# Replacements in a minibinder against a GST C-terminal domain protein

The target is a GST C-terminal domain-containing protein from Alphaproteobacteria, possibly a single domain of it. Its site spans helices and loops, mixing arginines and acidic residues with a few nonpolar side chains.

Target sequence: MKRLYHWPLDPAGRLVRLVLAEKGEAFELFESTPWAPHPDVAALAYGAVAPALVETLPTGRLFACGTRAICEQMEEIKPAPALLPTDQNERAEARRLWAWVEAGCEEVTDKLLTERVMQWVRRDRQPDSEKLRRGAHALRGRLTFLNGMVEMNGYLAGRTLSLADLCAAAHLSAYDYFGDVEWNAVPDLKTWYARIKSRPSFRPLLSDRIEGTRPVSHYADLDF

Starting 64-residue minibinder: GSKLRRLERAFAEHAEEFPRFRLAGFEIIGAIGNDRYMEIFEARDRIYGELKLAVEDERRREAA

This is the structural model for those sequences.
Amino acid sequence: MKRLYHWPLDPAGRLVRLVLAEKGEAFELFESTPWAPHPDVAALAYGAVAPALVETLPTGRLFACGTRAICEQMEEIKPAPALLPTDQNERAEARRLWAWVEAGCEEVTDKLLTERVMQWVRRDRQPDSEKLRRGAHALRGRLTFLNGMVEMNGYLAGRTLSLADLCAAAHLSAYDYFGDVEWNAVPDLKTWYARIKSRPSFRPLLSDRIEGTRPVSHYADLDF
Amino acid sequence: GSKLRRLERAFAEHAEEFPRFRLAGFEIIGAIGNDRYMEIFEARDRIYGELKLAVEDERRREAA
Repeated sequence: MKRLYHWPLDPAGRLVRLVLAEKGEAFELFESTPWAPHPDVAALAYGAVAPALVETLPTGRLFACGTRAICEQMEEIKPAPALLPTDQNERAEARRLWAWVEAGCEEVTDKLLTERVMQWVRRDRQPDSEKLRRGAHALRGRLTFLNGMVEMNGYLAGRTLSLADLCAAAHLSAYDYFGDVEWNAVPDLKTWYARIKSRPSFRPLLSDRIEGTRPVSHYADLDF
Repeated sequence: GSKLRRLERAFAEHAEEFPRFRLAGFEIIGAIGNDRYMEIFEARDRIYGELKLAVEDERRREAA
């Protein structure tokens, strides 16, 4: 049985949960928050952070940490269903867009998601309104690019679902929990999200509830 | 013209039916199993994408 150390609204952990579920892999979840990391994670390896994936087998230990290591490992161990294109050039483009999504969402996560967490989950301090404005602005820019890509191709890296799409959907789902995604401004992206959101792999993400918070009213609606 | 309107009608009809299929997903999975459900889901998702792109292509051709 695979063990995944994660925090439910961490976009990186959400990507890993989607990948494991799309692959039909059984796994157990162990909570490791940024402010109270699970002690097992530090014991696994130098510099290990959530998301961390572990399985003890008679033949040895499977261990990977971070979205790149975990998701690429899963493509090797369980190649079907494939989450990267078989064509070499299309596969490179899918990986480029996957990297672009992760890099482009760093500011959104740092400025917007982090402030929502500080305000509503931890209640440590008043939110920084300048960070919220910058994060929201960064998110609008990301949404505009993503909308154009899915309008043109159907999915981000082409006509079929890939790790780039799952990565984007994982990030957007965390932002959407707090109502930060302006879906009506990006109709092609909204339709794309509805298709991914309705996959069985996505349902556990829609069931996540963080104590002391309430997700936006449409968060779990497949017809939003 | 008339080609675009026919494509838009076909897409609109599929675009209405596919969400209903997705919304009933739990019931359908219970009836036919996850593997069979995903086969049908993937086929319908492919048709949705192909019709959407065909409509977009025809719109661009008529606008040129």

Two binder helices face the site. The first lies against target Ser198, Arg203 and Leu222, while the second runs from Pro200 past Arg195 to Arg159 and Glu151. All structures and outcomes here come from computed predictions, not measurements. Each candidate is made from, and compared with, the best design so far, called the reference.

## 1. Glutamate 50 to histidine

Replacing glutamate 50 with histidine, in the second helix, is predicted to impair binding. Glu50 forms a salt bridge with target Arg159, which a mostly uncharged histidine probably cannot maintain, although the candidate cannot be placed reliably. Glu50 stays.

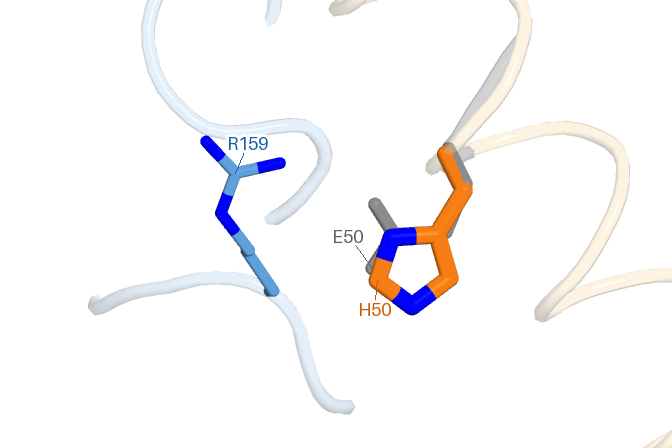
Glutamate 50 to histidine beside target Arg159, with the old side chain gray, the new one orange and target residues blue. Only one of the repeated predictions is pictured each time, with dashes for its possible hydrogen bonds; only those that persist from model to model count as bonds in the text.

## 2. Glutamate 42 to histidine

The candidate carrying glutamate 42 to histidine ranks worse and is dropped. Earlier in the same helix, Glu42 pairs with target Arg199. Losing that charge pair is the likely cost, but the histidine's position is uncertain.

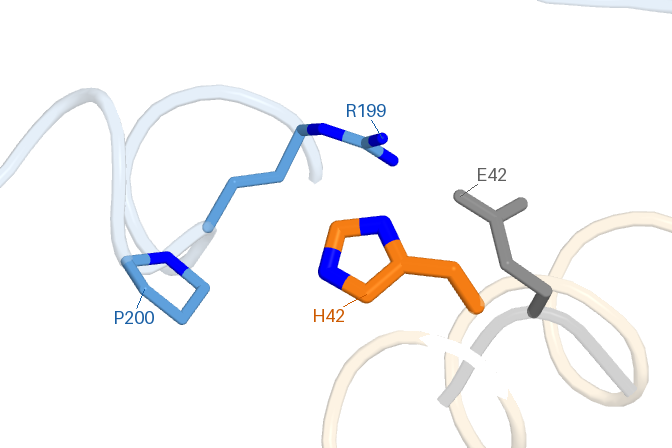
Glutamate 42 to histidine, overlaid on the reference pose, with target Arg199 and Pro200.

## 3. Aspartate 45 to arginine

The calculation disfavors aspartate 45 to arginine. From the middle of the second helix, Asp45 hydrogen-bonds to target Tyr155 and forms a salt bridge with Arg195. No dependable pose emerges, but arginine would presumably turn that attraction into repulsion. The starting design remains the reference.

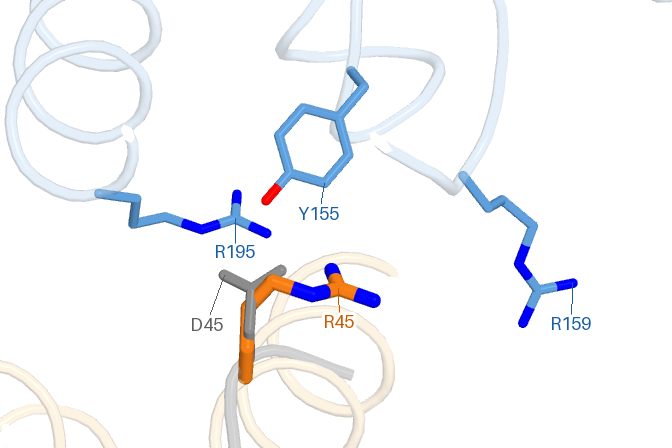
Aspartate 45 to arginine, overlaid on the reference pose, with target Tyr155, Arg159 and Arg195.

## 4. Methionine 38 to arginine and glutamate 56 to lysine

Together, methionine 38 to arginine and glutamate 56 to lysine are predicted to be neutral. Both lie in the second helix. Met38 rests against target Pro200, which Arg38 only grazes. Glu56 sits near the like charges of target Glu151 and Asp188, whereas Lys56 forms salt bridges with both and hydrogen-bonds to the Glu151 backbone.

Elsewhere, binder Arg22 gains contact with target Ala194, and binder Tyr48 leaves target Thr191. Gains and losses may cancel, or neither replacement may matter much. Neither is kept.

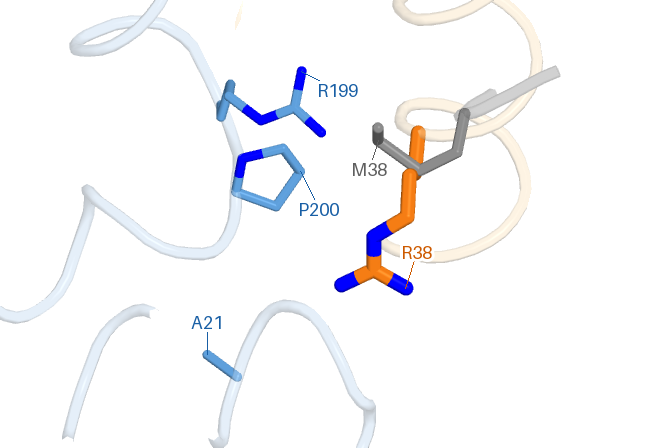
Methionine 38 to arginine, with target Ala21, Arg199 and Pro200.

## 5. Phenylalanine 26 to glutamate

Phenylalanine 26 to glutamate, in the first helix, is predicted to improve binding greatly. Phe26 lies against target Arg203, and Glu26 preserves that packing while adding a salt bridge. A flexible, polar side chain seems to suit this charged neighbor better than an aromatic ring does. This candidate becomes the reference.

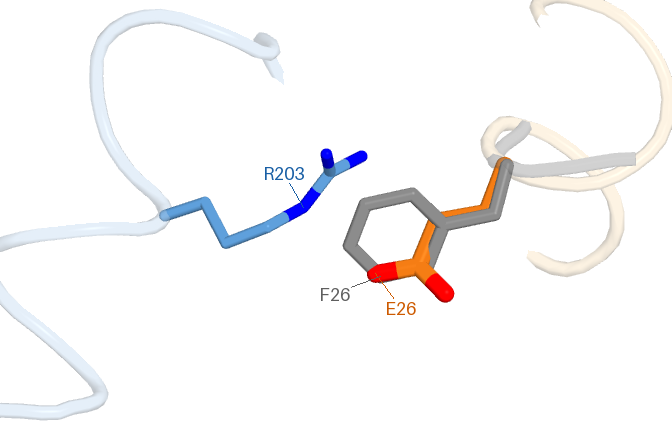
Phenylalanine 26 to glutamate, beside target Arg203.

## 6. Lysine 52 to asparagine

Lysine 52 to asparagine comes out far behind in the prediction. In the reference, Lys52 reaches from the second helix to hydrogen-bond with the backbone of target Val150 and Glu151. Asparagine is probably too short to do the same, and it lacks the charge, though its placement is unresolved. Lys52 is retained.

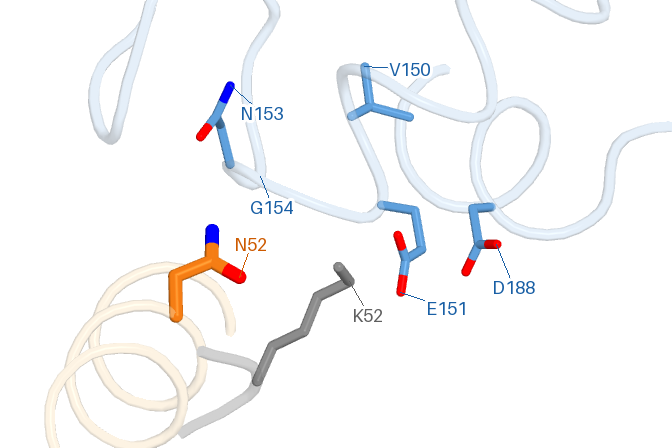
Lysine 52 to asparagine, with target Val150, Glu151, Asn153, Gly154 and Asp188.

## 7. Asparagine 34 to leucine and glutamate 42 to phenylalanine

Combining asparagine 34 to leucine with glutamate 42 to phenylalanine is predicted to be strongly deleterious. In the reference's second helix, Asn34 just brushes target Pro200, and Glu42 pairs with target Arg199. Candidate 2 makes the loss of that salt bridge a plausible cause, but with two replacements and no trustworthy pose, the blame cannot be assigned. The reference stands.

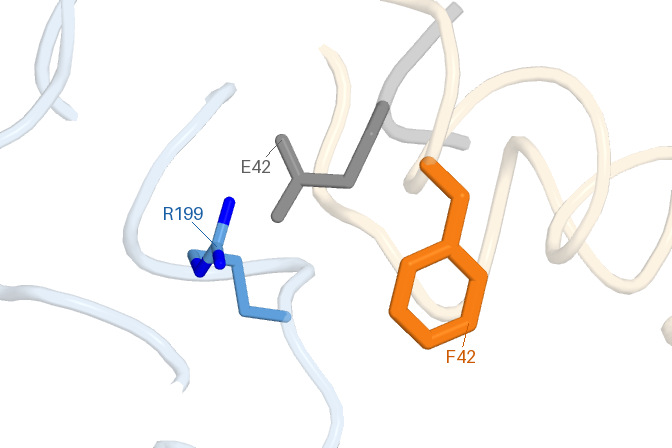
Glutamate 42 to phenylalanine, overlaid on the reference pose, with target Arg199.

## 8. Glutamate 56 to arginine

Glutamate 56 to arginine ranks about level with the reference and is not kept. Arg56 removes a like-charge approach to target Glu151, lies against Met152 and hydrogen-bonds to the backbone of both. Binder Arg60 gains a salt bridge with Glu151, and binder Arg22 a hydrogen bond to the target's Ala194 backbone. Binder Lys52, however, loses its bond to the Glu151 backbone, so the new contacts may partly just replace an old one.

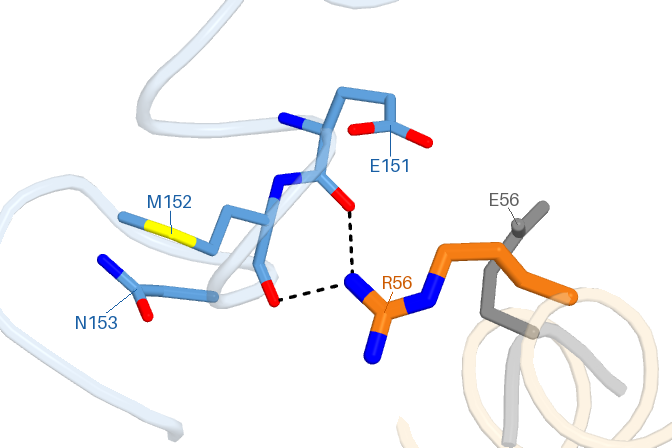
Glutamate 56 to arginine, with target Glu151, Met152 and Asn153.

## 9. Glycine 49 to valine

Glycine 49 to valine is favored by the calculation. Gly49, in the second helix, hardly reaches target Arg195, whereas valine settles against Tyr155 and Arg159 in a target loop. Its compact nonpolar side chain probably fills space that glycine leaves empty. Val49 joins the reference.

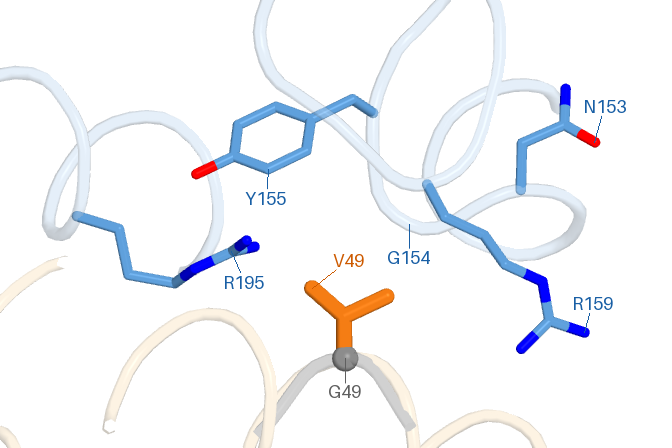
Glycine 49 to valine, with target Asn153, Gly154, Tyr155, Arg159 and Arg195.

## 10. Arginine 22 to tryptophan and valine 49 to tyrosine

With arginine 22 to tryptophan and valine 49 to tyrosine, the candidate ranks far worse. Arg22, in the first helix, lies along target Arg195 and Ser198 and hydrogen-bonds to the serine, while Val49 fits against target Tyr155 and Arg159. Either bulky ring could crowd the interface, but the modelled complex is too uncertain to tell. Both replacements are discarded.

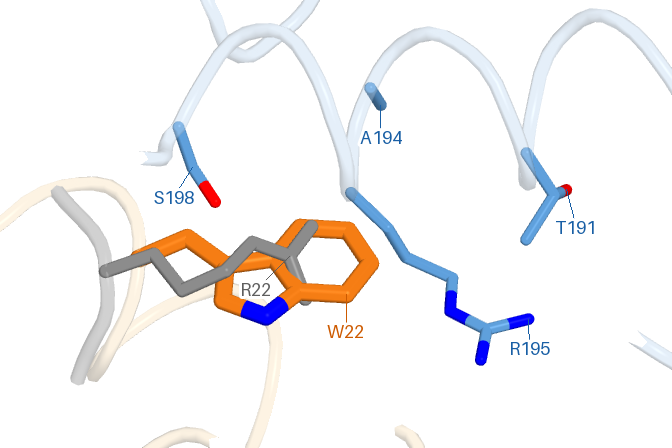
Arginine 22 to tryptophan, with target Thr191, Ala194, Arg195 and Ser198.

## 11. Glycine 25 to phenylalanine

Glycine 25 to phenylalanine, in the first helix, is predicted to impair binding. Glycine scarcely meets target Arg203, and the ring contacts both Arg203 and Leu222. Yet binder Ile29 loses its packing against target Pro200, suggesting that the added bulk disturbs the neighboring fit. Gly25 stays.

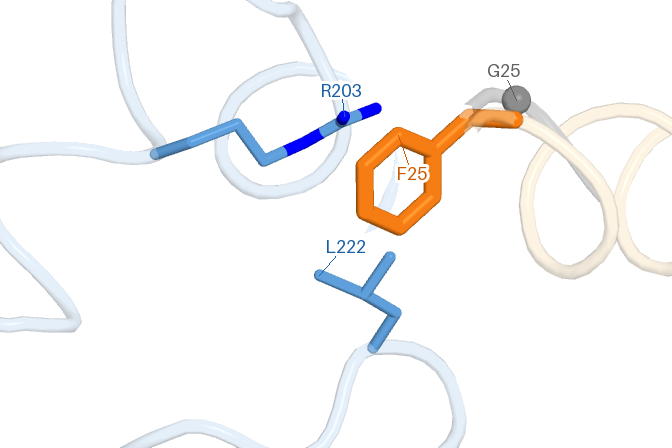
Glycine 25 to phenylalanine, with target Arg203 and Leu222.

## 12. Glutamate 50 to aspartate

The prediction is essentially unchanged by glutamate 50 to aspartate. The shorter acid gives up packing against target Arg159 but preserves the salt bridge. Alongside the histidine result, this suggests that charge matters more here than length. The reference keeps Glu50.

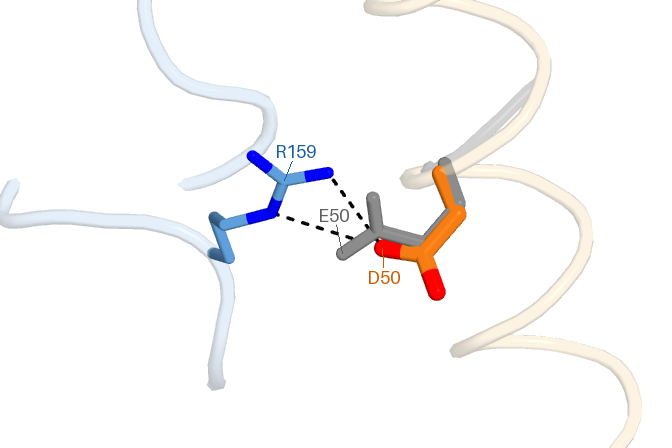
Glutamate 50 to aspartate, beside target Arg159.

## 13. Isoleucine 29 to methionine and valine 49 to glycine

Isoleucine 29 to methionine, paired with valine 49 to glycine, comes out behind in the prediction. In the first helix, Met29 meets target Pro200 as isoleucine does. Gly49 loses the packing against target Tyr155 and Arg159, although the backbone of binder Asp45 gains a hydrogen bond to target Arg195. Candidate 9 points to the missing valine as the likely cost, with methionine's own effect unknown. Neither is carried forward.

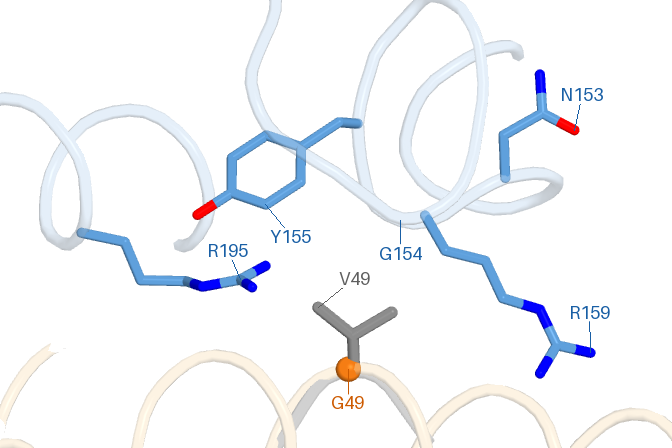
Valine 49 to glycine, with target Asn153, Gly154, Tyr155, Arg159 and Arg195.

## 14. Proline 19 to arginine and asparagine 34 to leucine

Proline 19 to arginine and asparagine 34 to leucine are jointly predicted to be beneficial. Pro19, in the first helix, has no consistent target partner, while Arg19 forms a salt bridge with target Asp223. Leu34 lays a nonpolar surface against target Pro200, which asparagine only skims.

Other contacts shift too. Binder Phe18 meets target Arg195, binder Lys52 pairs with target Asp188, and binder Arg22 moves its hydrogen bond from target Ser198 to the Ala194 backbone. Binder Tyr48 and Glu50 lose packing against target Thr191 and Arg159, respectively. Neither replacement can be credited alone, and both enter the reference.

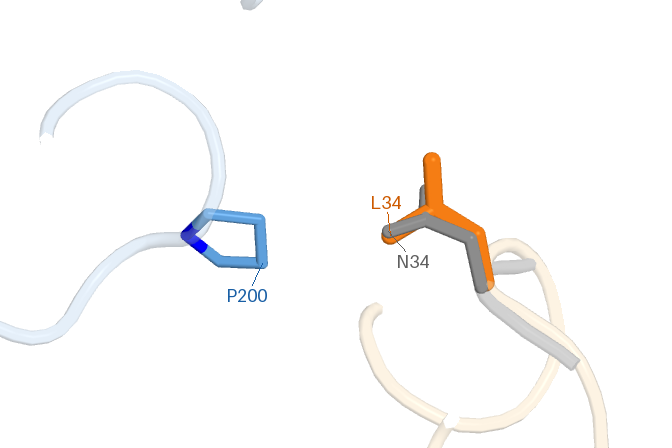
Asparagine 34 to leucine, beside target Pro200.

## 15. Phenylalanine 41 to histidine

Phenylalanine 41 to histidine, in the second helix, ranks about the same. Either ring lies against target Arg199, and binder Arg22 regains its hydrogen bond to target Ser198. A smaller, more polar ring apparently serves equally well. Phe41 remains.

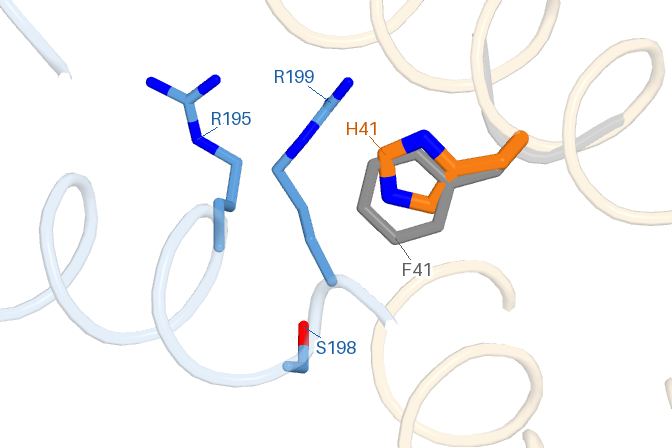
Phenylalanine 41 to histidine, with target Arg195, Ser198 and Arg199.

## 16. Glutamate 26 to glutamine

Glutamate 26 to glutamine is predicted to be neutral. In this reference Glu26 makes only glancing contact with target Arg203, while Gln26 rests against it. The large gain in candidate 5 may therefore owe more to exchanging the ring for a polar side chain than to the salt bridge. Glu26 is retained.

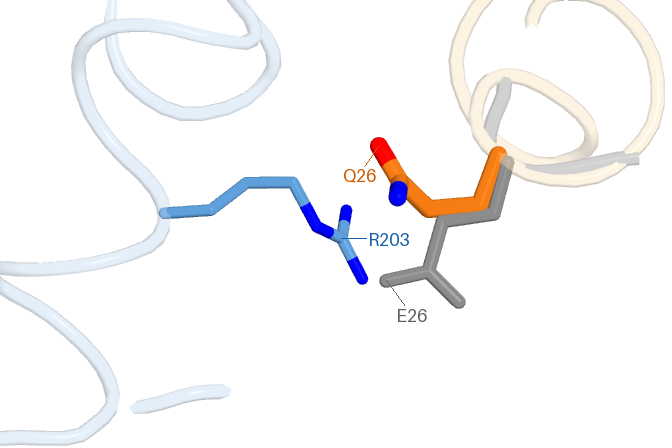
Glutamate 26 to glutamine, beside target Arg203.

## The resulting design

Candidate 14 is the best overall and ranks far better than the start. It carries proline 19 to arginine, phenylalanine 26 to glutamate, asparagine 34 to leucine and glycine 49 to valine, and its interface is predicted with confidence.

Final sequence: GSKLRRLERAFAEHAEEFRRFRLAGEEIIGAIGLDRYMEIFEARDRIYVELKLAVEDERRREAA

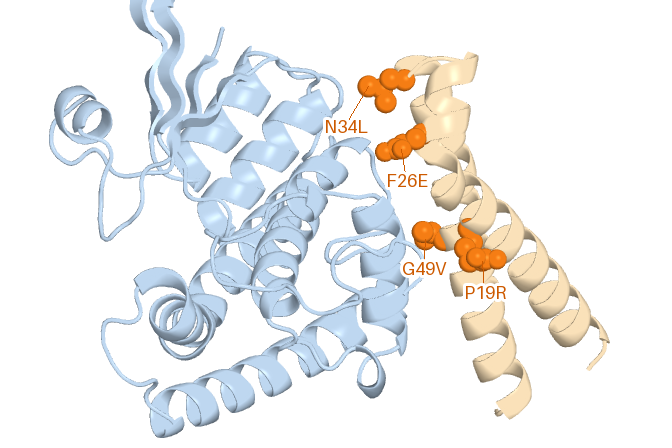
The final complex, with the target pale blue, the binder pale orange and side chains that differ from the start as orange spheres.

## What this target wants from a binder

The predictions favor acids at binder positions 42, 45 and 50, facing target Arg199, Arg195 and Arg159, with either acid serving at 50. Along the same helix, they favor a compact nonpolar residue such as valine at 49 and a lysine at 52 that reaches the target backbone.

On the first helix, they prefer glutamate or glutamine at 26, beside target Arg203. Binder Arg19 and Leu34 are favored as a pair, the leucine joining Ile29, Tyr37 and Met38 around target Pro200.

The calculations argue against removing the acids at 42, 45 and 50, shortening Lys52 to asparagine, putting phenylalanine at 25 or 26, or placing large rings at 22 and 49 together. Extra contacts alone do not ensure better predicted binding, as the basic residues at 56 show.